The starting design, a 92-residue minibinder, laid its β-sheet and a loop across a largely hydrophobic, helical face of the target, a diacylglycerol kinase family lipid kinase from Dermacoccaceae.

Target: MRSFHVIVNPAASGGAAATKGEELAQHLRRRGAEVALRRSPSPEAMNGLVAESVAAGAICVAAGGDGMVDSAVTPAVRQGATLAIAPLGRGNDFARQLGIPTKTDRLVEVLLRGEPSAVDVIDVGRRFVASSVYAGVDSHVSQIVNRRPWIPGLLQYPVAAVQGIATFAARSYRVTIDGKTYDYQGFSVVAANSGYYGKGMHIAPDADPTDGLLDVVMIATREGARFTRPRFIAKYPHVYRGTHTKLPEVTIARGREVTIEADNVEAYADGERLSALPVTARVVPGGLSVLR

Starting binder: MTDEQAKEILDKFRNGDEDDDDNFVRVDKDEGEFPGGVTQAVYEYNGYIVVILQPPLNDDGRYIAVVEEFEDDDDDDDELTLVDIKVFPMTF

Predicted starting complex, target first:
């Protein structure tokens, strides 16, 4: 029978993450599994917690949202650990990509009977990244959201998108993908291993975290066009259904190594600031073993 | 743009008069849709960008975001600077 170390962030969701993790552990124990509930107060603690799972011959379960997965990826890759994901967060984009269920009874079946599966990750030098490395307007938009509490919650992101696009200066990007260079003025670049980011954007609809490739989505201004920002505002909702890929402003290319350059621009990875550009992202084929 | 100018623009949409004003140019005829059924219409009006956001099942909840641009010269509008964003509910 399988042994599990279920890792939660005790502060996440005001303590609800620990409660949900304990419920999961109880369901697994009722099915005869050995389960230890572990608490990770910080990403720095994850390396030790993963090491304890390896030493015990237990499956390490990252129980939470995309932030919990992000904190577990590097230790799991470096230590050769099999990671399981319990998608207990508000954003579960990597779990969604991998088809990991959110309903408890189906999740328990994946944990008990699922098989280790090799999936790709992104190497950014000092750490590994599950879903994407990116720069541009979406990180600016996320900083604006909720600034107007009198606006209905359903409108918070649309208003932030309008404001963010209107106030985000286009940048001169140089993106090099396997030695081929793309120079453009634009609003965004995303090097995607997984097709989802930003809590529901289907930014790279054809991304496949098992094919050894990154999908690089480049969103350019149109040279000589009037009202570039108004058009981008008008077309922005397309990213939620993945139909932006048909727009002339959007170029998607695939490769194994991607270098992104722009002056005075910050790169992000899976919701967290990574570093100033330039950054180089390299796919690591099969670098992570995930139970699914 | 002043708050009073923005309210004049808002009143045109409230009264359905935007189609009668040649200065209102629809930027894109395809409506965008955000999660939850929020639709978007984008216009250019006298150098401003006007965005109408409408949640489902609530016409009184329409919101206007007026984006102000300054022209910096007449040479192909190479460097327009956005200076302000005003957001109004359409129901007052």
């Amino acid at each position: 029978m399988r042994s599990f170390h279920v890792i939660v962030n005790p502060a996440a969701s005001g303590g609800a993450a620990a409660t949900k993790g304990e419920e999961l552990a109880q369901h697994l124990r009722r099915r005869g599994a050995e389960v230890a509930l572990r608490r990770s107060p910080s990403p720095e603690a994850m390396n030790g917690l993963v090491a304890e799972s390896v030493a015990a011959g237990a499956i390490c379960v990252a129980a939470g949202g995309d932030g919990m997965v992000d904190s577990a990826v590097t230790p799991a890759v470096r230590q050769g650990a099999t990671l399981a994901i319990a998608p207990l967060g508000r954003g579960n984009d990597f779990a969604r990509q991998l088809g990991i269920p959110t309903k408890t009874d189906r999740l328990v079946e994946v944990l008990l009977r699922g098989e280790p599966s090799a999936v790709d990750v992104i190497d950014v030098g000092r750490r590994f990244v599950a879903s994407s490395v990116y720069a541009g307007v979406d990180s600016h938009v996320s900083q604006i959201v909720n600034r107007r509490p009198w606006i209905p919650g359903l409108l918070q992101y649309p208003v932030a998108a309008v404001q963010g696009i209107a106030t985000f200066a286009a940048r001169s990007y140089r993106v090099t993908i396997d030695g081929k260079t793309y120079d453009y003025q634009g609003f965004s670049v995303v090097a995607a291993n997984s097709g989802y980011y930003g809590k529901g954007m289907h930014i790279a609809p054809d991304a496949d975290p098992t094919d050894g490739l990154l999908d690089v989505v480049m969103i350019a201004t149109r040279e000589g066009a009037r009202f570039t920002r108004p058009r981008f505002i008008a077309k922005y909702p397309h990213v939620y259904r993945g139909t932006h890929t048909k727009l002339p402003e959007v170029t998607i290319a695939r490769g194994r190594e991607v270098t992104i350059e722009a002056d005075n621009v910050e790169a992000y990875a899976d919701g967290e600031r990574l570093s100033a550009l330039p950054v180089t992202a390299r796919v690591v084929p099969g670098g992570l073993s995930v139970l699914r | 743009m002043t708050d009073e100018q923005a309210k004049e623009i808002l009143d045109k949409f409230r009264n359905g008069d935007e189609d009668d004003d040649d200065n209102f140019v629809r930027v894109d005829k395809d409506e965008g849709e955000f999660p939850g059924g929020v639709t978007q219409a984008v216009y250019e009006y006298n150098g401003y960008i006007v965005v109408i956001l409408q949640p489902p099942l609530n016409d009184d909840g329409r919101y206007i975001a007026v984006v102000e641009e300054f022209e910096d010269d007449d040479d192909d509008d190479d460097e327009l600077t956005l200076v302000d964003i005003k957001v109004f509910p359409m129901t007052f």

Binder F34 nestled among target P158, A161, Y236, P237 and Y240, while V51 and L53 covered target V162, P158 and V159. At the rim, binder acids paired with target K235 and R241. Throughout, residues numbered above 92 are the target's, and the rest the binder's.

All structures and outcomes here are computed predictions, untested by experiment. Each variant was built on, and compared with, the best design so far, called the reference.

## Variant 1

G32I+V42W was predicted to leave the binder holding the target less tightly. Loop residue I32 reached P237, H238 and R241, and W42 on strand 2 added V162 and P230 to valine's contacts. However, the D28–K235 salt bridge and F34's contact with Y236 disappeared, so the extra bulk may have displaced useful interactions.

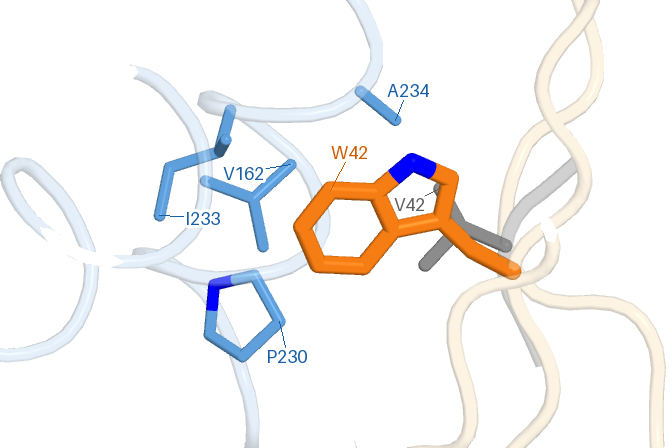
V42W beside target V162, P230, I233 and A234, with the old side chain gray, the new one orange and target residues blue. These views use one predicted model apiece and draw its polar contacts as dashes; some don't hold up in repeat predictions, and the text doesn't count them.

## Variant 2

For predicted binding, D30E+F34Y+I64L+E79P was beneficial. Y34 kept phenylalanine's partners and added Y157, while loop residue P79 met A169, where glutamate had made no lasting contact. These gains may have outweighed the loss of position 30's salt bridge to K235. L64, like isoleucine, stayed clear of the target. This variant became the reference.

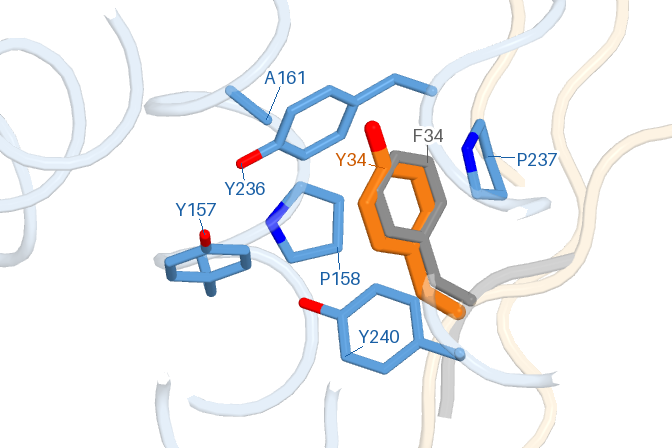
F34Y among target Y157, P158, A161, Y236, P237 and Y240.

## Variant 3

Following L64Y+E68T+P79L, the target was expected to be bound about as well as by the reference. On strand 4, Y64 gained W150, P152 and L155, while T68 only grazed V162. L79 traded A169 for T228. The added contacts brought no clear benefit, and the swaps were not kept.

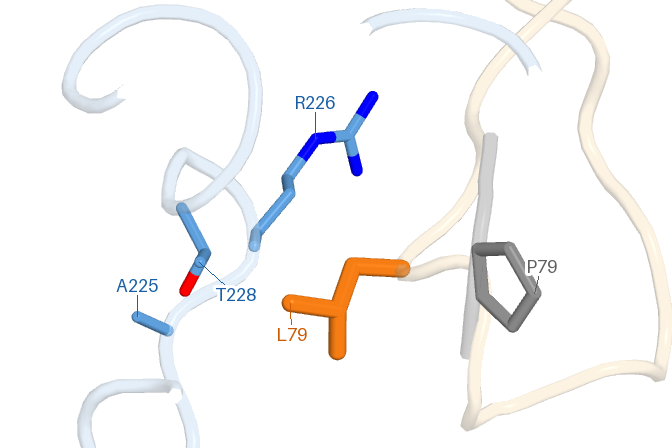
P79L near target A225, R226 and T228, with the old binder overlaid on the new pose.

## Variant 4

E33A+I85M tightened binding in the prediction. A33 settled against P237, which glutamate had only brushed, and M85 on strand 5 made firmer contact with Q163. The pose shifted, letting E30 pair with R241 and L64 reach W150 and I151. The benefit may have come from this reseating, and both swaps entered the reference.

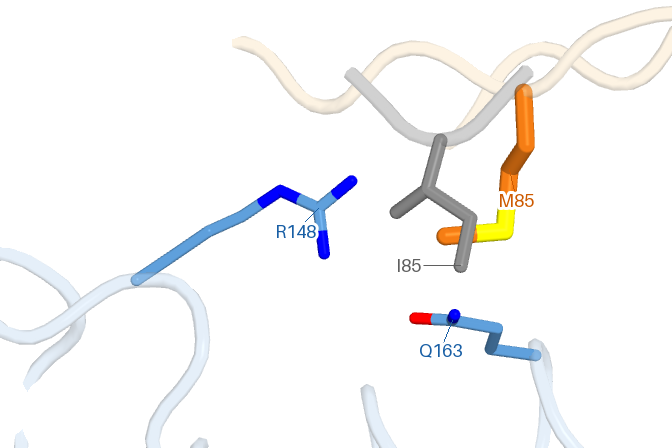
I85M near target R148 and Q163, with the old binder overlaid on the new pose.

## Variant 5

As far as modelled binding went, E31M+L82T+P89A was detrimental. Position 31 stayed out of contact. On strand 5, the smaller, more polar T82 lost leucine's hold on A166, and A89 retained little of proline's contact with W150. L64 also left W150 and I151, suggesting poorer coverage of this nonpolar patch. The reference stood.

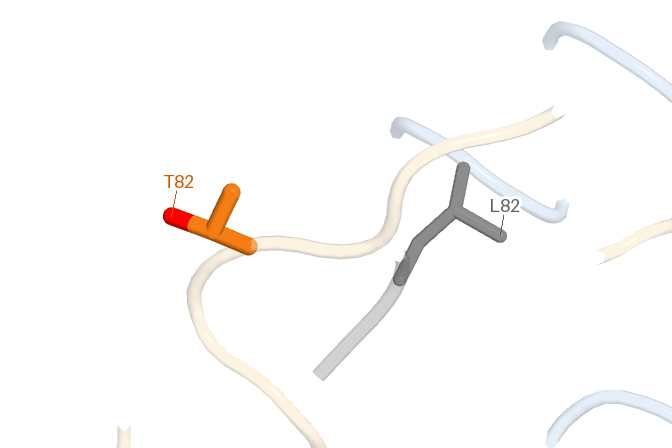
L82T, with the old binder overlaid on the new pose and no target residue close enough to draw.

## Variant 6

After D28T+E31I+E44M+E68F, predicted binding was far worse than the reference's. No reliable pose emerged, so the new contacts are unknown. T28 gave up the charge that had paired with K235, and F68 may have crowded V162, A166 and I233. Positions 31 and 44 had made no stable contact.

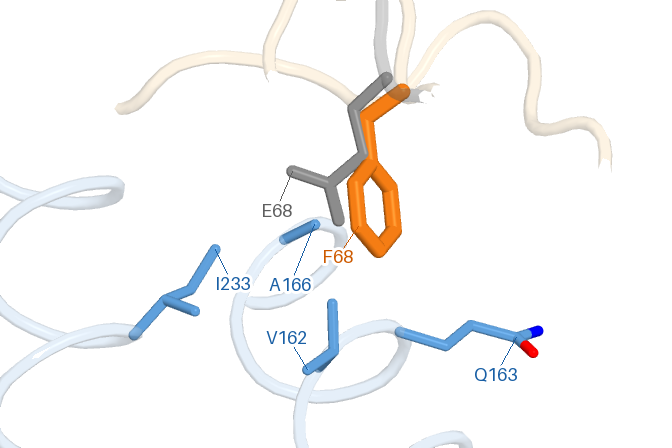
E68F near target V162, Q163, A166 and I233, with the variant overlaid on the earlier design's pose.

## Variant 7

G36P+V42K+L53E+E68S was expected to loosen binding greatly. Again, the binder could not be placed with confidence. V42 had rested on A234, and strand 3's L53 on P158 and V159, so charges there plausibly cost desolvation energy without finding partners. P36 may also have restricted the loop.

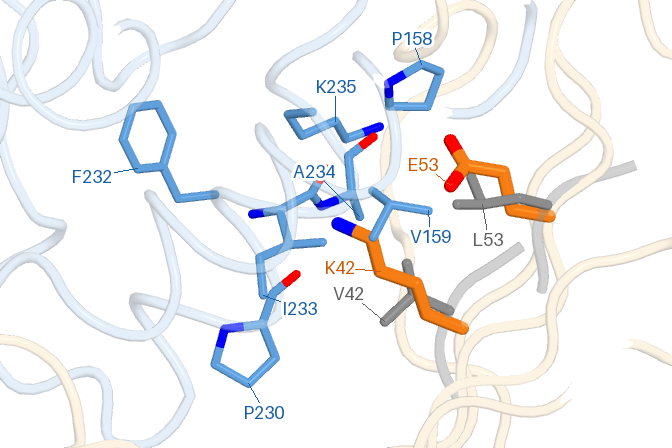
L53E and V42K near target P158, V159, P230, I233 and A234, with the variant overlaid on the earlier design's pose.

## Variant 8

In terms of computed binding, F70D+D72E+D78N+L80F was unfavorable. N78 gained a backbone hydrogen bond to R229, F80 lay against R229 and P230, and position 72 stayed free. But D70 lost phenylalanine's contact with A166, and the pose shifted, taking L64 off W150 and I151. These losses may have outweighed the gains.

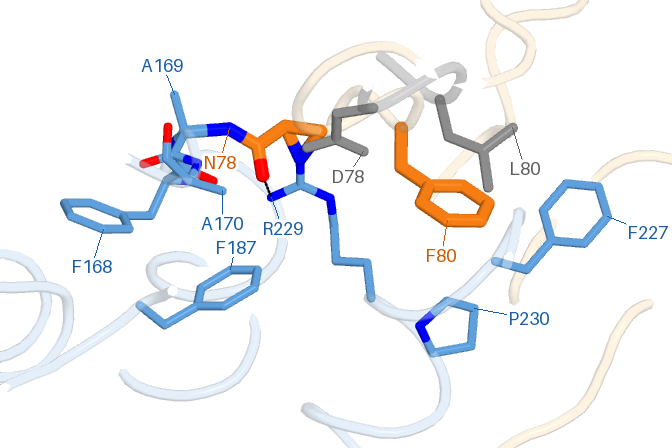
D78N and L80F near target F227, R229 and P230, with the old binder overlaid on the new pose.

## Variant 9

With L53H+E68R+D78N+L80I, the target was predicted to be held far more weakly. H53 kept P158 but lost V159, and R68 found no partner. N78 and I80 made backbone hydrogen bonds to R229 and A166, respectively, but the shifted pose cost Y34 and L64 contacts. Polar histidine may have suited the hydrophobic center poorly.

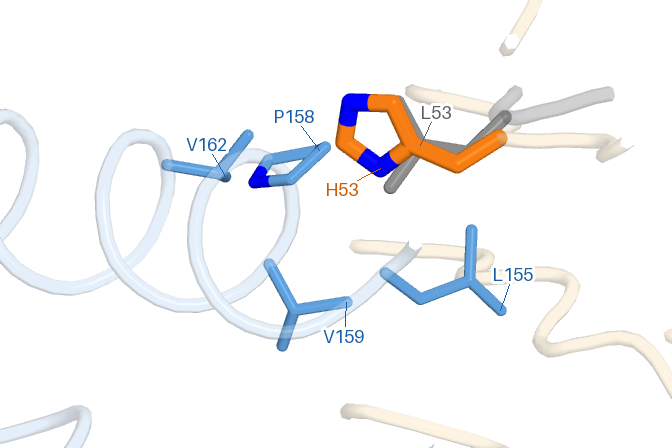
L53H beside target L155, P158, V159 and V162.

## Variant 10

E30D+A33G+L64I+L80D probably weakened the binder's grip, according to the prediction. The shorter D30 lost the R241 salt bridge, although G33 traded P237 for a backbone hydrogen bond to that arginine. I64 kept I151 and L155 but missed W150, and D80 made no lasting contact. F70 and L82 also left A166.

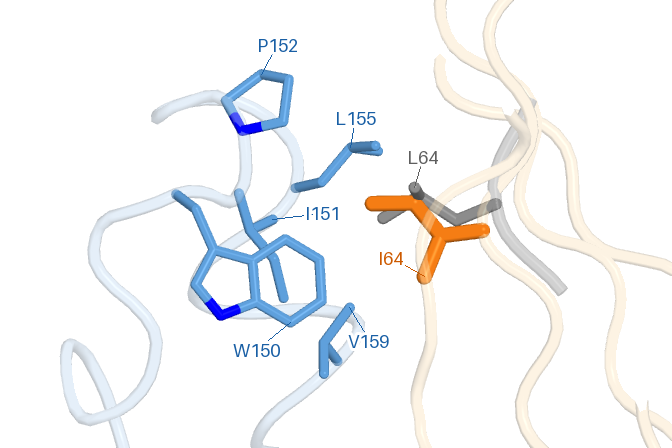
L64I beside target W150, I151, P152, L155 and V159.

## Variant 11

For modelled binding, V27M+Q40N was strongly detrimental. M27 on strand 1 exchanged P230 for F227 and R231. N40 preserved glutamine's hydrogen bond to the I233 backbone and added P237, while A33 lost P237 and F70 lost A166. These modest changes did not explain so large a drop.

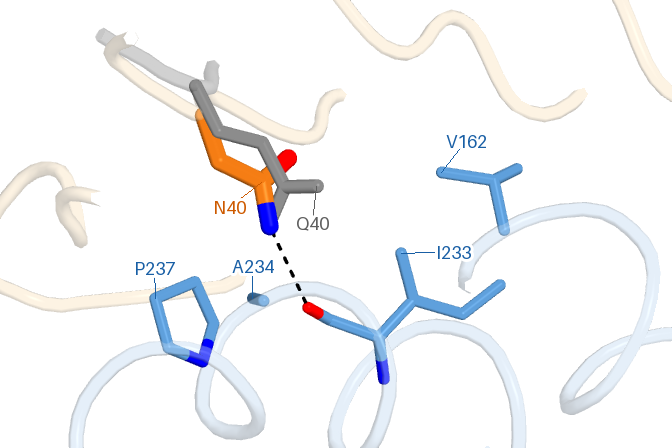
Q40N near target V162, I233, A234 and P237.

## Variant 12

Following Y34E+V38L+D72H, computed binding fell far below the reference's. E34 kept only Y240 from tyrosine's broad pocket, L38 traded L154 and L155 for P158, and position 72 remained out of contact. The pose shifted too. Replacing a ring with a charge among aromatics and prolines was a likely cause.

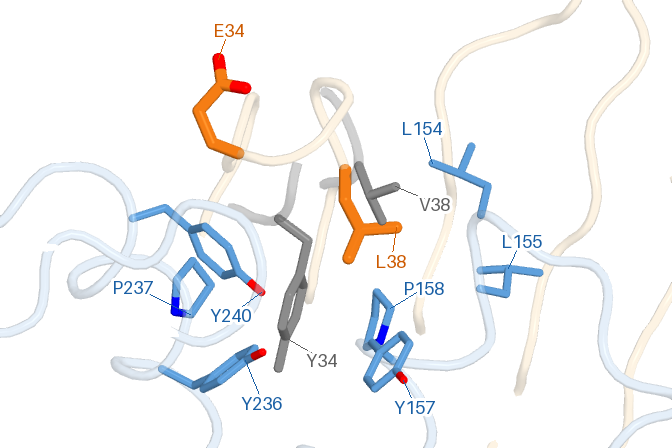
Y34E and V38L near target L154, L155, Y157, P158, Y236, P237 and Y240.

## Variant 13

D28Q+L53M+V66Q+L80D left the binder much weaker in the prediction. Q28 replaced the K235 salt bridge with a hydrogen bond to the A234 backbone. M53 added V162, and D80 this time hydrogen-bonded to R229. Q66 put a polar amide against V162 where valine had been, which may have hurt, as may Y34's loss of A161 and Y236.

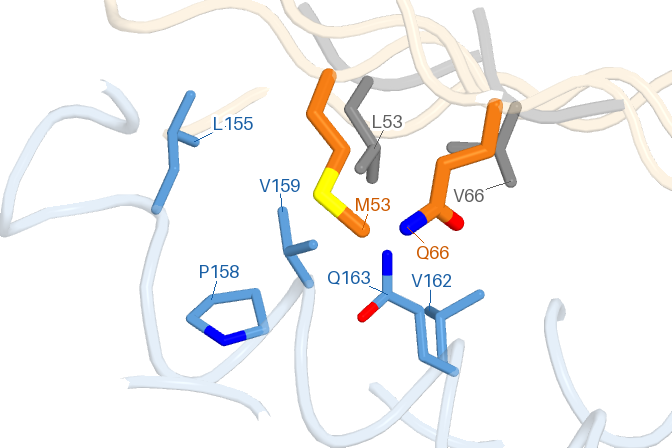
L53M and V66Q beside target L155, P158, V159, V162 and Q163.

## Variant 14

As for predicted binding, D11R+V27L+E68Q was beneficial. Position 11, in the binder's helix, remained out of contact, and L27 touched P230 more lightly than valine had. Q68 hydrogen-bonded to the V162 backbone, plausibly because its amide can donate a hydrogen bond where glutamate cannot. E31, E44 and F70 gained contacts with R241, F227 and P230, respectively. All three swaps were kept.

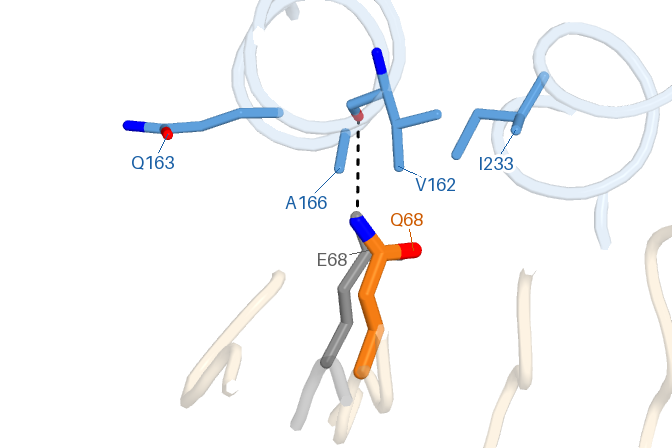
E68Q beside target V162, Q163, A166 and I233.

## What the predictions favor

The best design carried D11R+V27L+D30E+E33A+F34Y+I64L+E68Q+E79P+I85M. It had a confidently modelled interface and was predicted to bind far better than the start.

Final binder: MTDEQAKEILRKFRNGDEDDDDNFVRLDKEEGAYPGGVTQAVYEYNGYIVVILQPPLNDDGRYLAVVQEFEDDDDDDDPLTLVDMKVFPMTF

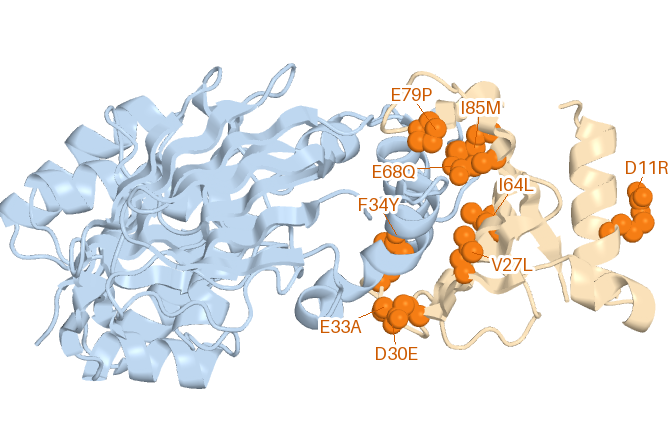
The final complex, with the target pale blue, the binder pale orange and side chains changed from the start as orange spheres.

No swap was tested alone, so individual preferences remain inferences. The predictions favor an aromatic ring at binder position 34, in the pocket around target P158, Y236 and Y240. They favor a nonpolar sheet face, with V42 on A234, V51 and V66 near V162, L53 on P158 and V159, L64 by W150, and F70 and L82 on A166.

Polar groups fit where they have partners: binder D28 with target K235, E30 with R241, and Q40 and Q68 with the target backbone. Avoid charged or polar swaps in the hydrophobic center, and be wary of added bulk at 42 or 68. New contacts often came at the expense of existing ones, so check the whole interface after every swap.